# Designing a minibinder against ribosome-binding factor A

This site on bacterial ribosome-binding factor A poses a mixed chemical problem. Hydrophobic side chains lie among charged and polar groups on a surface built from helix, strand and loop, and a binder has to cover the former without leaving the latter buried and unpaired. Every structure and binding outcome here comes from computation, not measurement.

Target sequence: MKRHRIERHETLIHRVINEYLIREGKSFLKKEFVTIMGIKLSPDLSIALIYISALDNSKSEFVEKAMHDRKKDIKNFISRSIGKKIRKIPDIKFIIDSTEHEASRINKILSDLNTSSKK

Starting binder, 79 residues in three helices: SDMDEAYAIGRRLMRILREARRYVEARTGDEAARQAILQQLRDFIAYAESFIRRGKDPDAKLFVTGQLLTGMLLLSFLQ

Predicted complex (target, then binder):
Amino acid sequence: MKRHRIERHETLIHRVINEYLIREGKSFLKKEFVTIMGIKLSPDLSIALIYISALDNSKSEFVEKAMHDRKKDIKNFISRSIGKKIRKIPDIKFIIDSTEHEASRINKILSDLNTSSKK
Amino acid sequence: SDMDEAYAIGRRLMRILREARRYVEARTGDEAARQAILQQLRDFIAYAESFIRRGKDPDAKLFVTGQLLTGMLLLSFLQ
């Protein structure tokens, strides 16, 4: 699949996970807030690496576990929401970074999106 | 271009998220700081909504929609 199409799928998945968090986040994240820092989708659509950060860094282990425990439900929500728009629902993996400089990671993600531009 | 403006919207949100993290990690409950972040979020949401209405590039609009949802989540969380 062309890189432009992969990036569009990543953006769709990002939106859908945010929709899930709006609807269900309080039920399992309690008083914590998670930010989706970026998504890397493999070209064959088999796996999506979803980079997350806890707003309160001291709660990163709780947030990581809570997201992992919800993986099946989140994957089902992705399927119901955009299953018609993508041919394969990827397996998802949440990767938490409790020590990363957020601005630096966001700039890298945004820069990677820019470098896929052809014209 | 629309995509350049979309990326600038993303960078604006990331600055607000950094301020929100600093606020939460300080553990002060500083009401003035909280209100300042909330005002930045309201302004951001209005701008992102305006961009989605007037923009012509579907990819840029999709990207900004994701940013908008993150901003609305953070606003709800801090209110």

All changes are to the binder. Each trial is built from and compared with the reference, meaning the best design so far.

## Helix 3 and the scaffold around it

Trial 1 changes L to F at position 62 and L to R at position 74, both in helix 3. L62 rests against target T11 and L12, and L74 against target F33. The pair makes for a far worse predicted binder and is dropped. The variant cannot be placed reliably on the target, so its contacts are unknown. Crowding by the ring or a charge beside target F33 could be responsible.

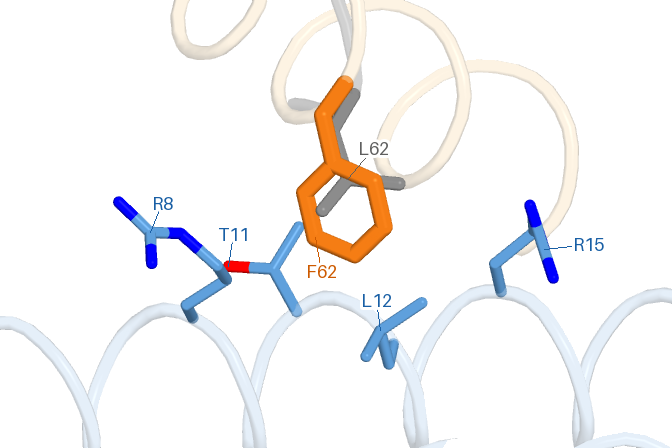
L to F at position 62, with the variant overlaid on the earlier pose, showing the old side chain in gray, the new in orange and target R8, T11, L12 and R15 in blue. Here and below, any dashes link polar atoms that lie close in one sampled model; only those that persist from model to model count as bonds in the text.

Trial 2 changes F to K at position 63, where the ring lies against target L110. Predicted affinity rises, and the variant becomes the reference. K63 only grazes target T11, while binder L62 gains contact with target R15 and binder Y7 loses target L113. Lysine may suit a partly exposed position better than a hydrophobic ring does.

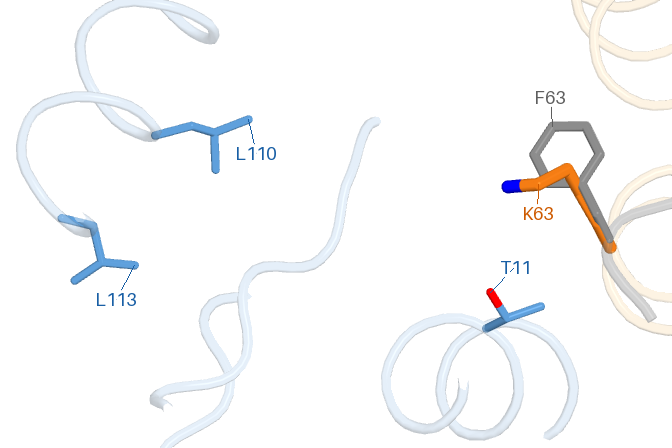
F to K at position 63, with target T11, L110 and L113.

Trial 3 changes E to L at position 19, a helix 1 residue with no lasting target contact. Predicted affinity worsens, so E19 stays. The leucine finds no partner either, and contacts do not explain the loss. Glutamate may help the binder's own helix or surface.

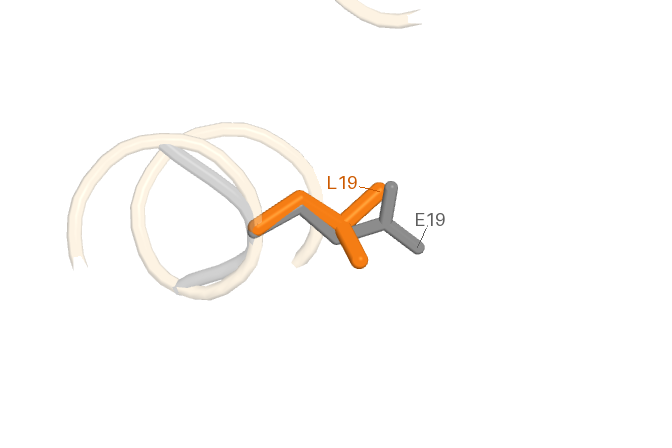
E to L at position 19, with the old binder overlaid on the new pose and no target residue nearby.

Trial 4 changes D to Y at position 59 and L to S at position 69, both in helix 3. D59 has a hydrogen bond to target H4 and a salt bridge to target R8, while L69 covers target N18 and I22. Next to the reference, the variant is predicted to bind far worse, and it is dropped. Y59 leans on target H4 without either polar link. S69 touches and hydrogen-bonds to target N18 but loses target I22. Lost charge pairing and lost hydrophobic cover could both contribute.

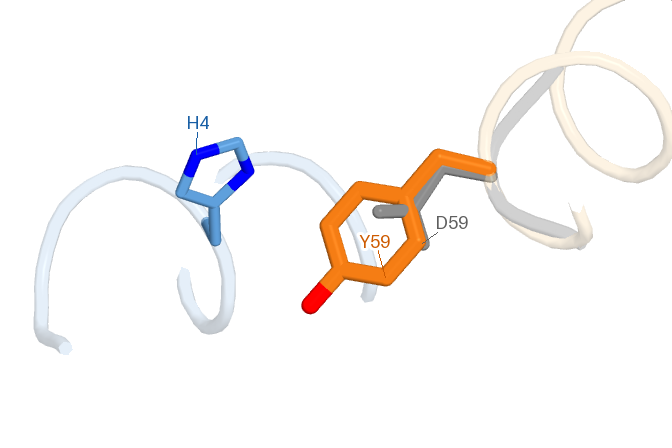
D to Y at position 59 beside target H4, with the old binder overlaid on the new pose.

Trial 5 changes L to A at position 38, in helix 2 and away from the target. The result is a large decline in predicted binding, so L38 stays. Alanine makes no target contact either, but elsewhere binder R21 loses its hydrogen bond to the target A54 backbone, binder D59 its bond to target H4, and binder F77 its contact with target K31. The leucine probably braces the helices that present these residues.

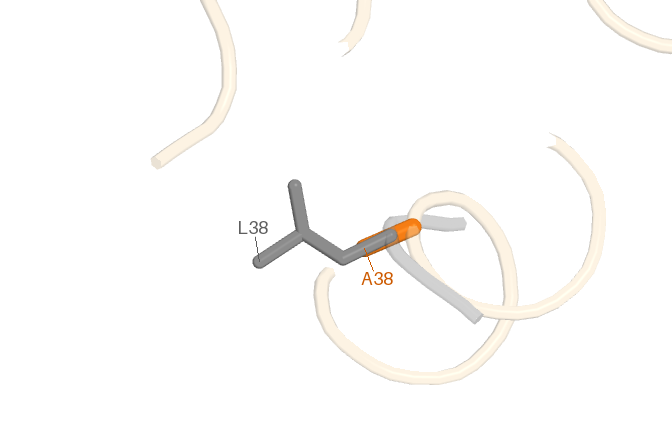
L to A at position 38, with no target residue close enough to show.

Trial 6 changes D to S at position 59, replacing only the partner of target H4 and R8. This makes for a far worse predicted binder, and D59 stays. Serine holds no steady contact with the target. Like tyrosine, it is neutral, which suggests that this basic patch calls for a carboxylate.

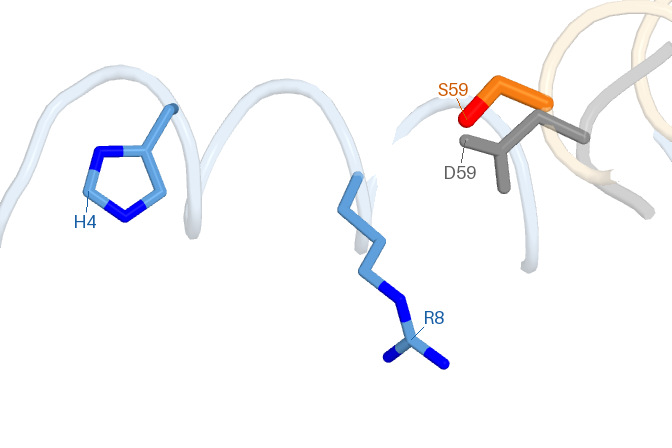
D to S at position 59, with target H4 and R8.

Trial 7 changes S to K at position 76 and F to L at position 77, at the end of helix 3. S76 brushes target K26, while F77 nestles among target K31, E32, F33 and L55. Predicted affinity falls steeply, and neither change is kept. The binder adopts a different pose, with L77 against target N107 and K76 unpartnered. The ring may anchor the original pose, though the added lysine could also disturb it.

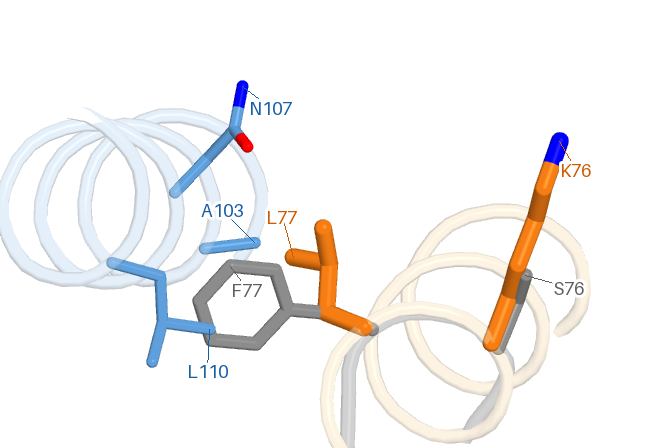
F to L at position 77 and S to K at position 76, with target A103, N107 and L110 and the old binder overlaid on the new pose.

Trial 8 changes G to A at position 71, a helix 3 residue without steady target contact. Predicted affinity improves, and A71 joins the reference. Alanine adds no contact, and two hydrogen bonds disappear, from binder D59 to target H4 and from the binder G66 backbone to target N18. The gain may instead come from alanine's stronger preference for a helix.

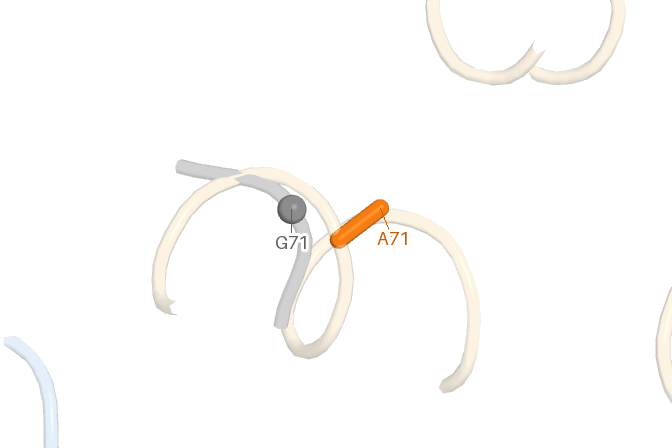
G to A at position 71, with no target residue close enough to show.

Trial 9 changes K to F at position 63, where lysine lightly touches target T11. The variant is predicted to bind worse than the reference, so K63 stays. The restored ring now sits against target T11, yet this fuller contact brings no benefit. Lysine is favored in both backgrounds, consistent with a position that prefers a polar side chain.

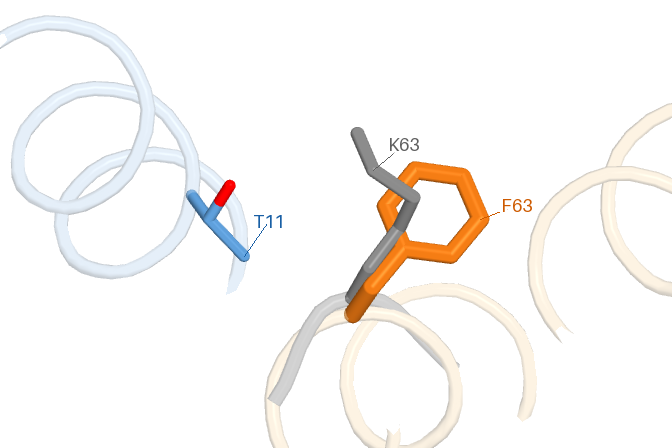
K to F at position 63, with target T11.

## The flank of helix 1

Trial 10 changes R to M at position 18, where arginine just reaches target E100. What follows is a decline in predicted binding, and R18 stays. Methionine has no lasting target contact. Binder G66 regains its bond to target N18 and binder E25 is no longer close to the like-charged target D56, but binder F77 loses target K31. A loose attraction between the arginine and target E100 may be what is missing.

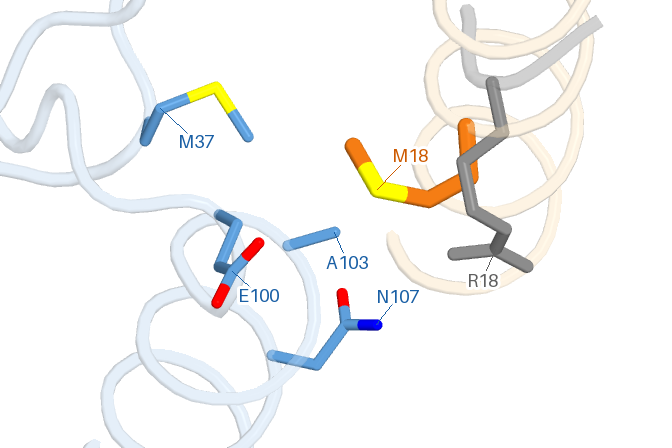
R to M at position 18, with target M37, E100, A103 and N107.

Trial 11 changes Y to R at position 7, where the reference's tyrosine lies against target K118. This makes for a far worse predicted binder, so Y7 stays. Arginine finds no steady partner, although binder G66 again bonds to target N18 and binder E25 parts from target D56. A ring can lie along a lysine's hydrocarbon chain, whereas another positive charge may be repelled.

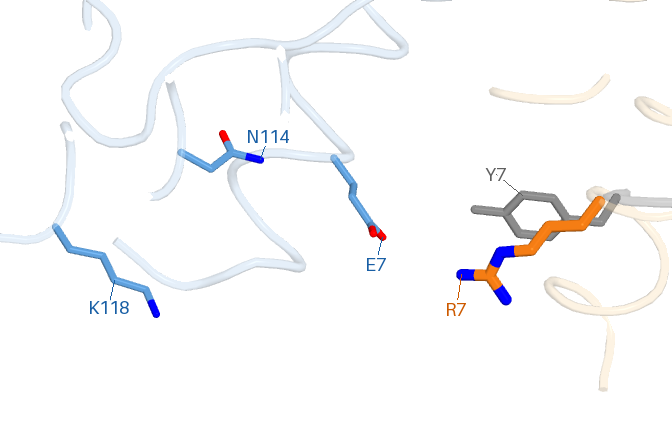
Y to R at position 7, with target E7, N114 and K118.

## Where the target's helix meets its strand

Trial 12 changes G to R at position 10 in helix 1 and L to R at position 73 in helix 3. G10 has no steady target contact, while L73 sits against target L21, I22 and F33. Predicted affinity rises sharply, and both changes enter the reference.

R10 hydrogen-bonds to the backbone of target M37. R73 keeps the leucine's hydrophobic partners and adds hydrogen bonds to target N18 and the target V34 backbone. Binder A20 also meets target L55 and binder D59 regains target H4, while binder L17 loosens from target T35. Arginine probably fits position 73 because its long stem covers hydrophobic surface while its tip reaches polar groups, but the gain cannot be divided between the two changes.

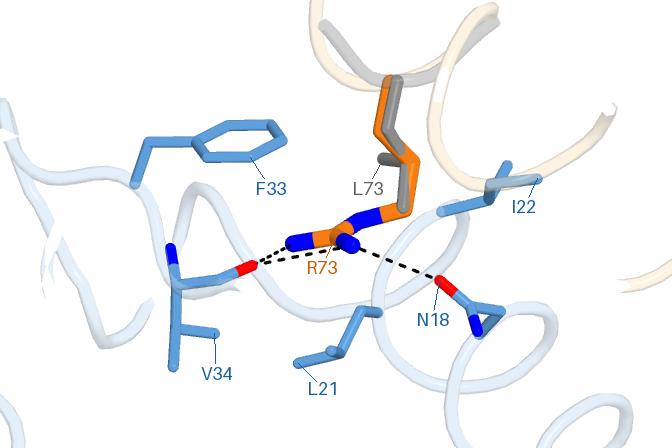
L to R at position 73, with target N18, L21, I22, F33 and V34.

Trial 13 changes T to Y at position 70, a helix 3 residue hydrogen-bonded to target N18. Predicted affinity worsens, and T70 stays. Tyrosine trades that bond for one to the target I36 backbone and presses against target N18 and F33. Binder R10 loses its bond to target M37, and binder L69 shifts from target N18 to E19. The bulky ring seems to make its contacts at its neighbors' expense.

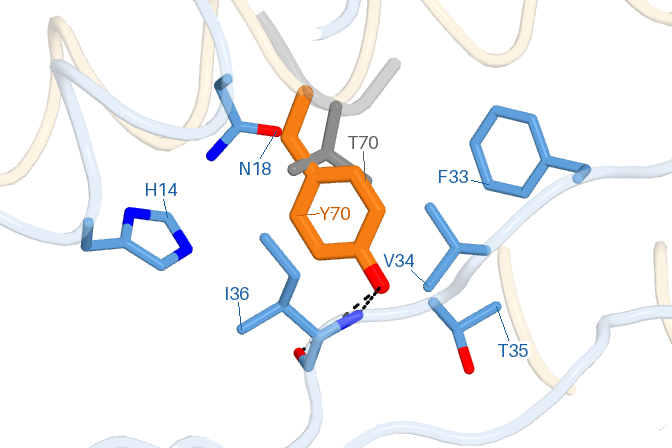
T to Y at position 70, with target H14, N18 and F33 through I36.

Trial 14 changes L to T at position 17 and T to N at position 70. L17, in helix 1, skims target F33, T35 and L55, and T70 bonds to target N18. The variant is predicted to bind worse than the reference and is dropped. T17 grazes only target T35 and L55. N70 brushes target N18 and F33 through I36 without a hydrogen bond, and binder L69 gains target E19. Both replacements of T70 lose its bond to target N18, a plausible shared cause, though position 17 may contribute here.

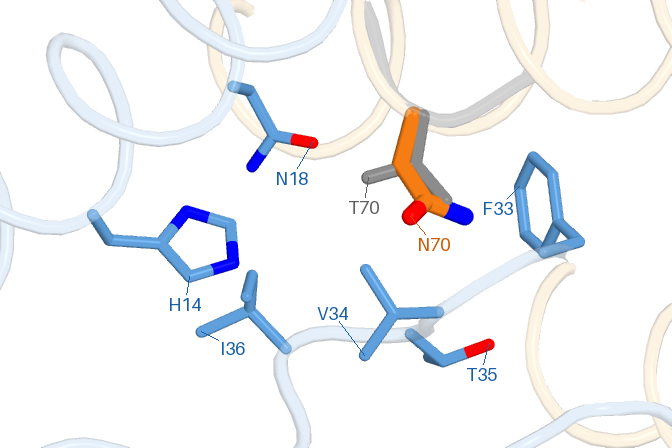
T to N at position 70, with target H14, N18 and F33 through I36.

## The middle of helix 1 and the neighboring face of helix 3

Trial 15 changes M to R at position 14, which lightly touches target M37. There is essentially no shift in predicted binding, and the reference keeps M14. Arginine makes the same glancing contact, suggesting that this position contributes little with either long side chain.

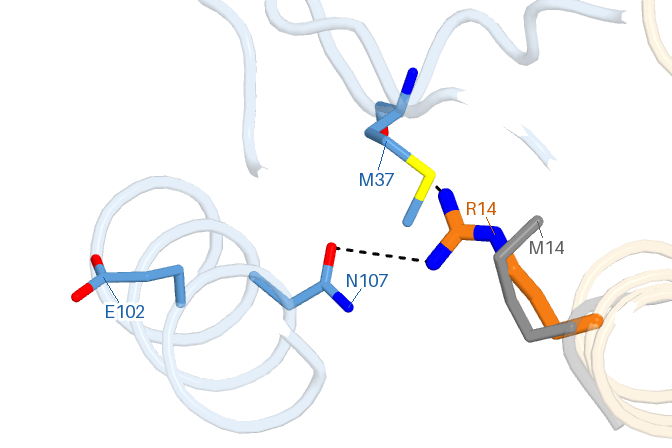
M to R at position 14, with target M37, E102 and N107.

Trial 16 changes R to N at position 21, where arginine hydrogen-bonds to target S53 and the backbone of target A54 and L55. This makes for a roughly unchanged predicted binder, and R21 stays. Asparagine retains only the bond to target L55, while binder E25 gains a hydrogen bond and close contact with target N57. These new interactions may offset the lost ones.

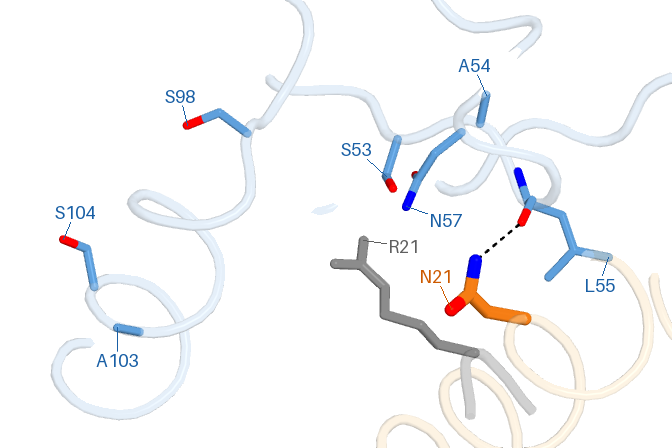
R to N at position 21, with target residues including S53, A54, L55 and N57.

Trial 17 changes R to M at position 22 and R to I at position 73. R22 has no lasting target contact, while R73 covers target L21, I22 and F33 and bonds to target N18 and V34. Predicted affinity falls steeply, and both arginines stay. M22 just reaches target S104. I73 keeps target I22 and F33 but loses target L21 and both hydrogen bonds. Binder A20 also leaves target L55, although binder G66 bonds to target N18 and binder E25 parts from target D56. The losses at position 73 are the likelier cause, but an effect of position 22 cannot be excluded.

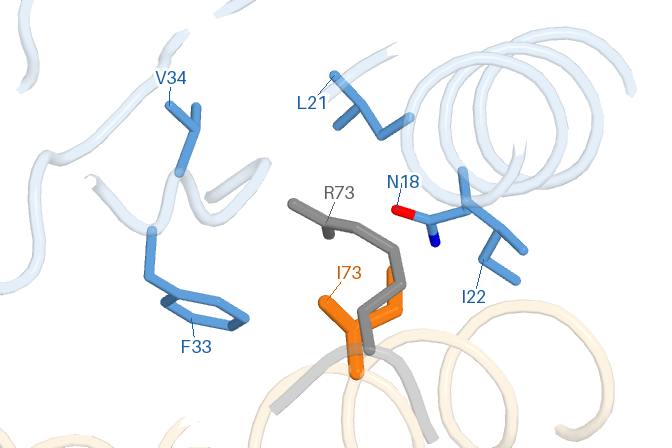
R to I at position 73, with target N18, L21, I22, F33 and V34.

## The whole interface

The best design comes from trial 12 and is predicted to bind far better than the start, with a confidently modelled interface. It carries G to R at position 10, F to K at position 63, G to A at position 71 and L to R at position 73.

Final sequence: SDMDEAYAIRRRLMRILREARRYVEARTGDEAARQAILQQLRDFIAYAESFIRRGKDPDAKLKVTGQLLTAMRLLSFLQ

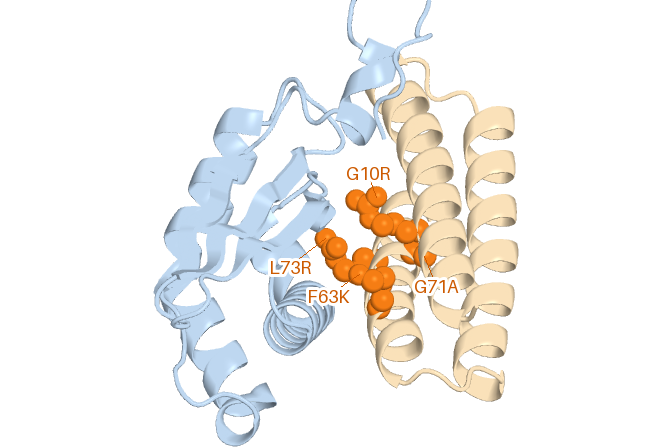
The final complex, with the target in pale blue, the binder in pale orange and side chains that differ from the start as orange spheres.

The predictions favor a helix 3 that combines hydrophobic cover with well-placed polar groups. That means an acid at position 59 for target H4 and R8, and a compact hydrogen-bonding threonine at 70 for target N18. Arginines at 73 and at 10 in helix 1, favored as a pair, reach the backbone of the target strand. Leucines at 62, 69 and 74 and phenylalanine at 77 supply the packing, though each is tested only alongside another change. Helix 1 also meets the target loop around L55, and it tolerates asparagine at 21 and arginine at 14.

Around these contacts, the predictions favor binder Y7, R18, E19, L38, K63 and A71, several of which never steadily touch the target. They disfavor neutralizing position 59, shrinking position 38, putting arginine at 7, or placing an aromatic ring at 63 or 70, even where that ring touches more of the target.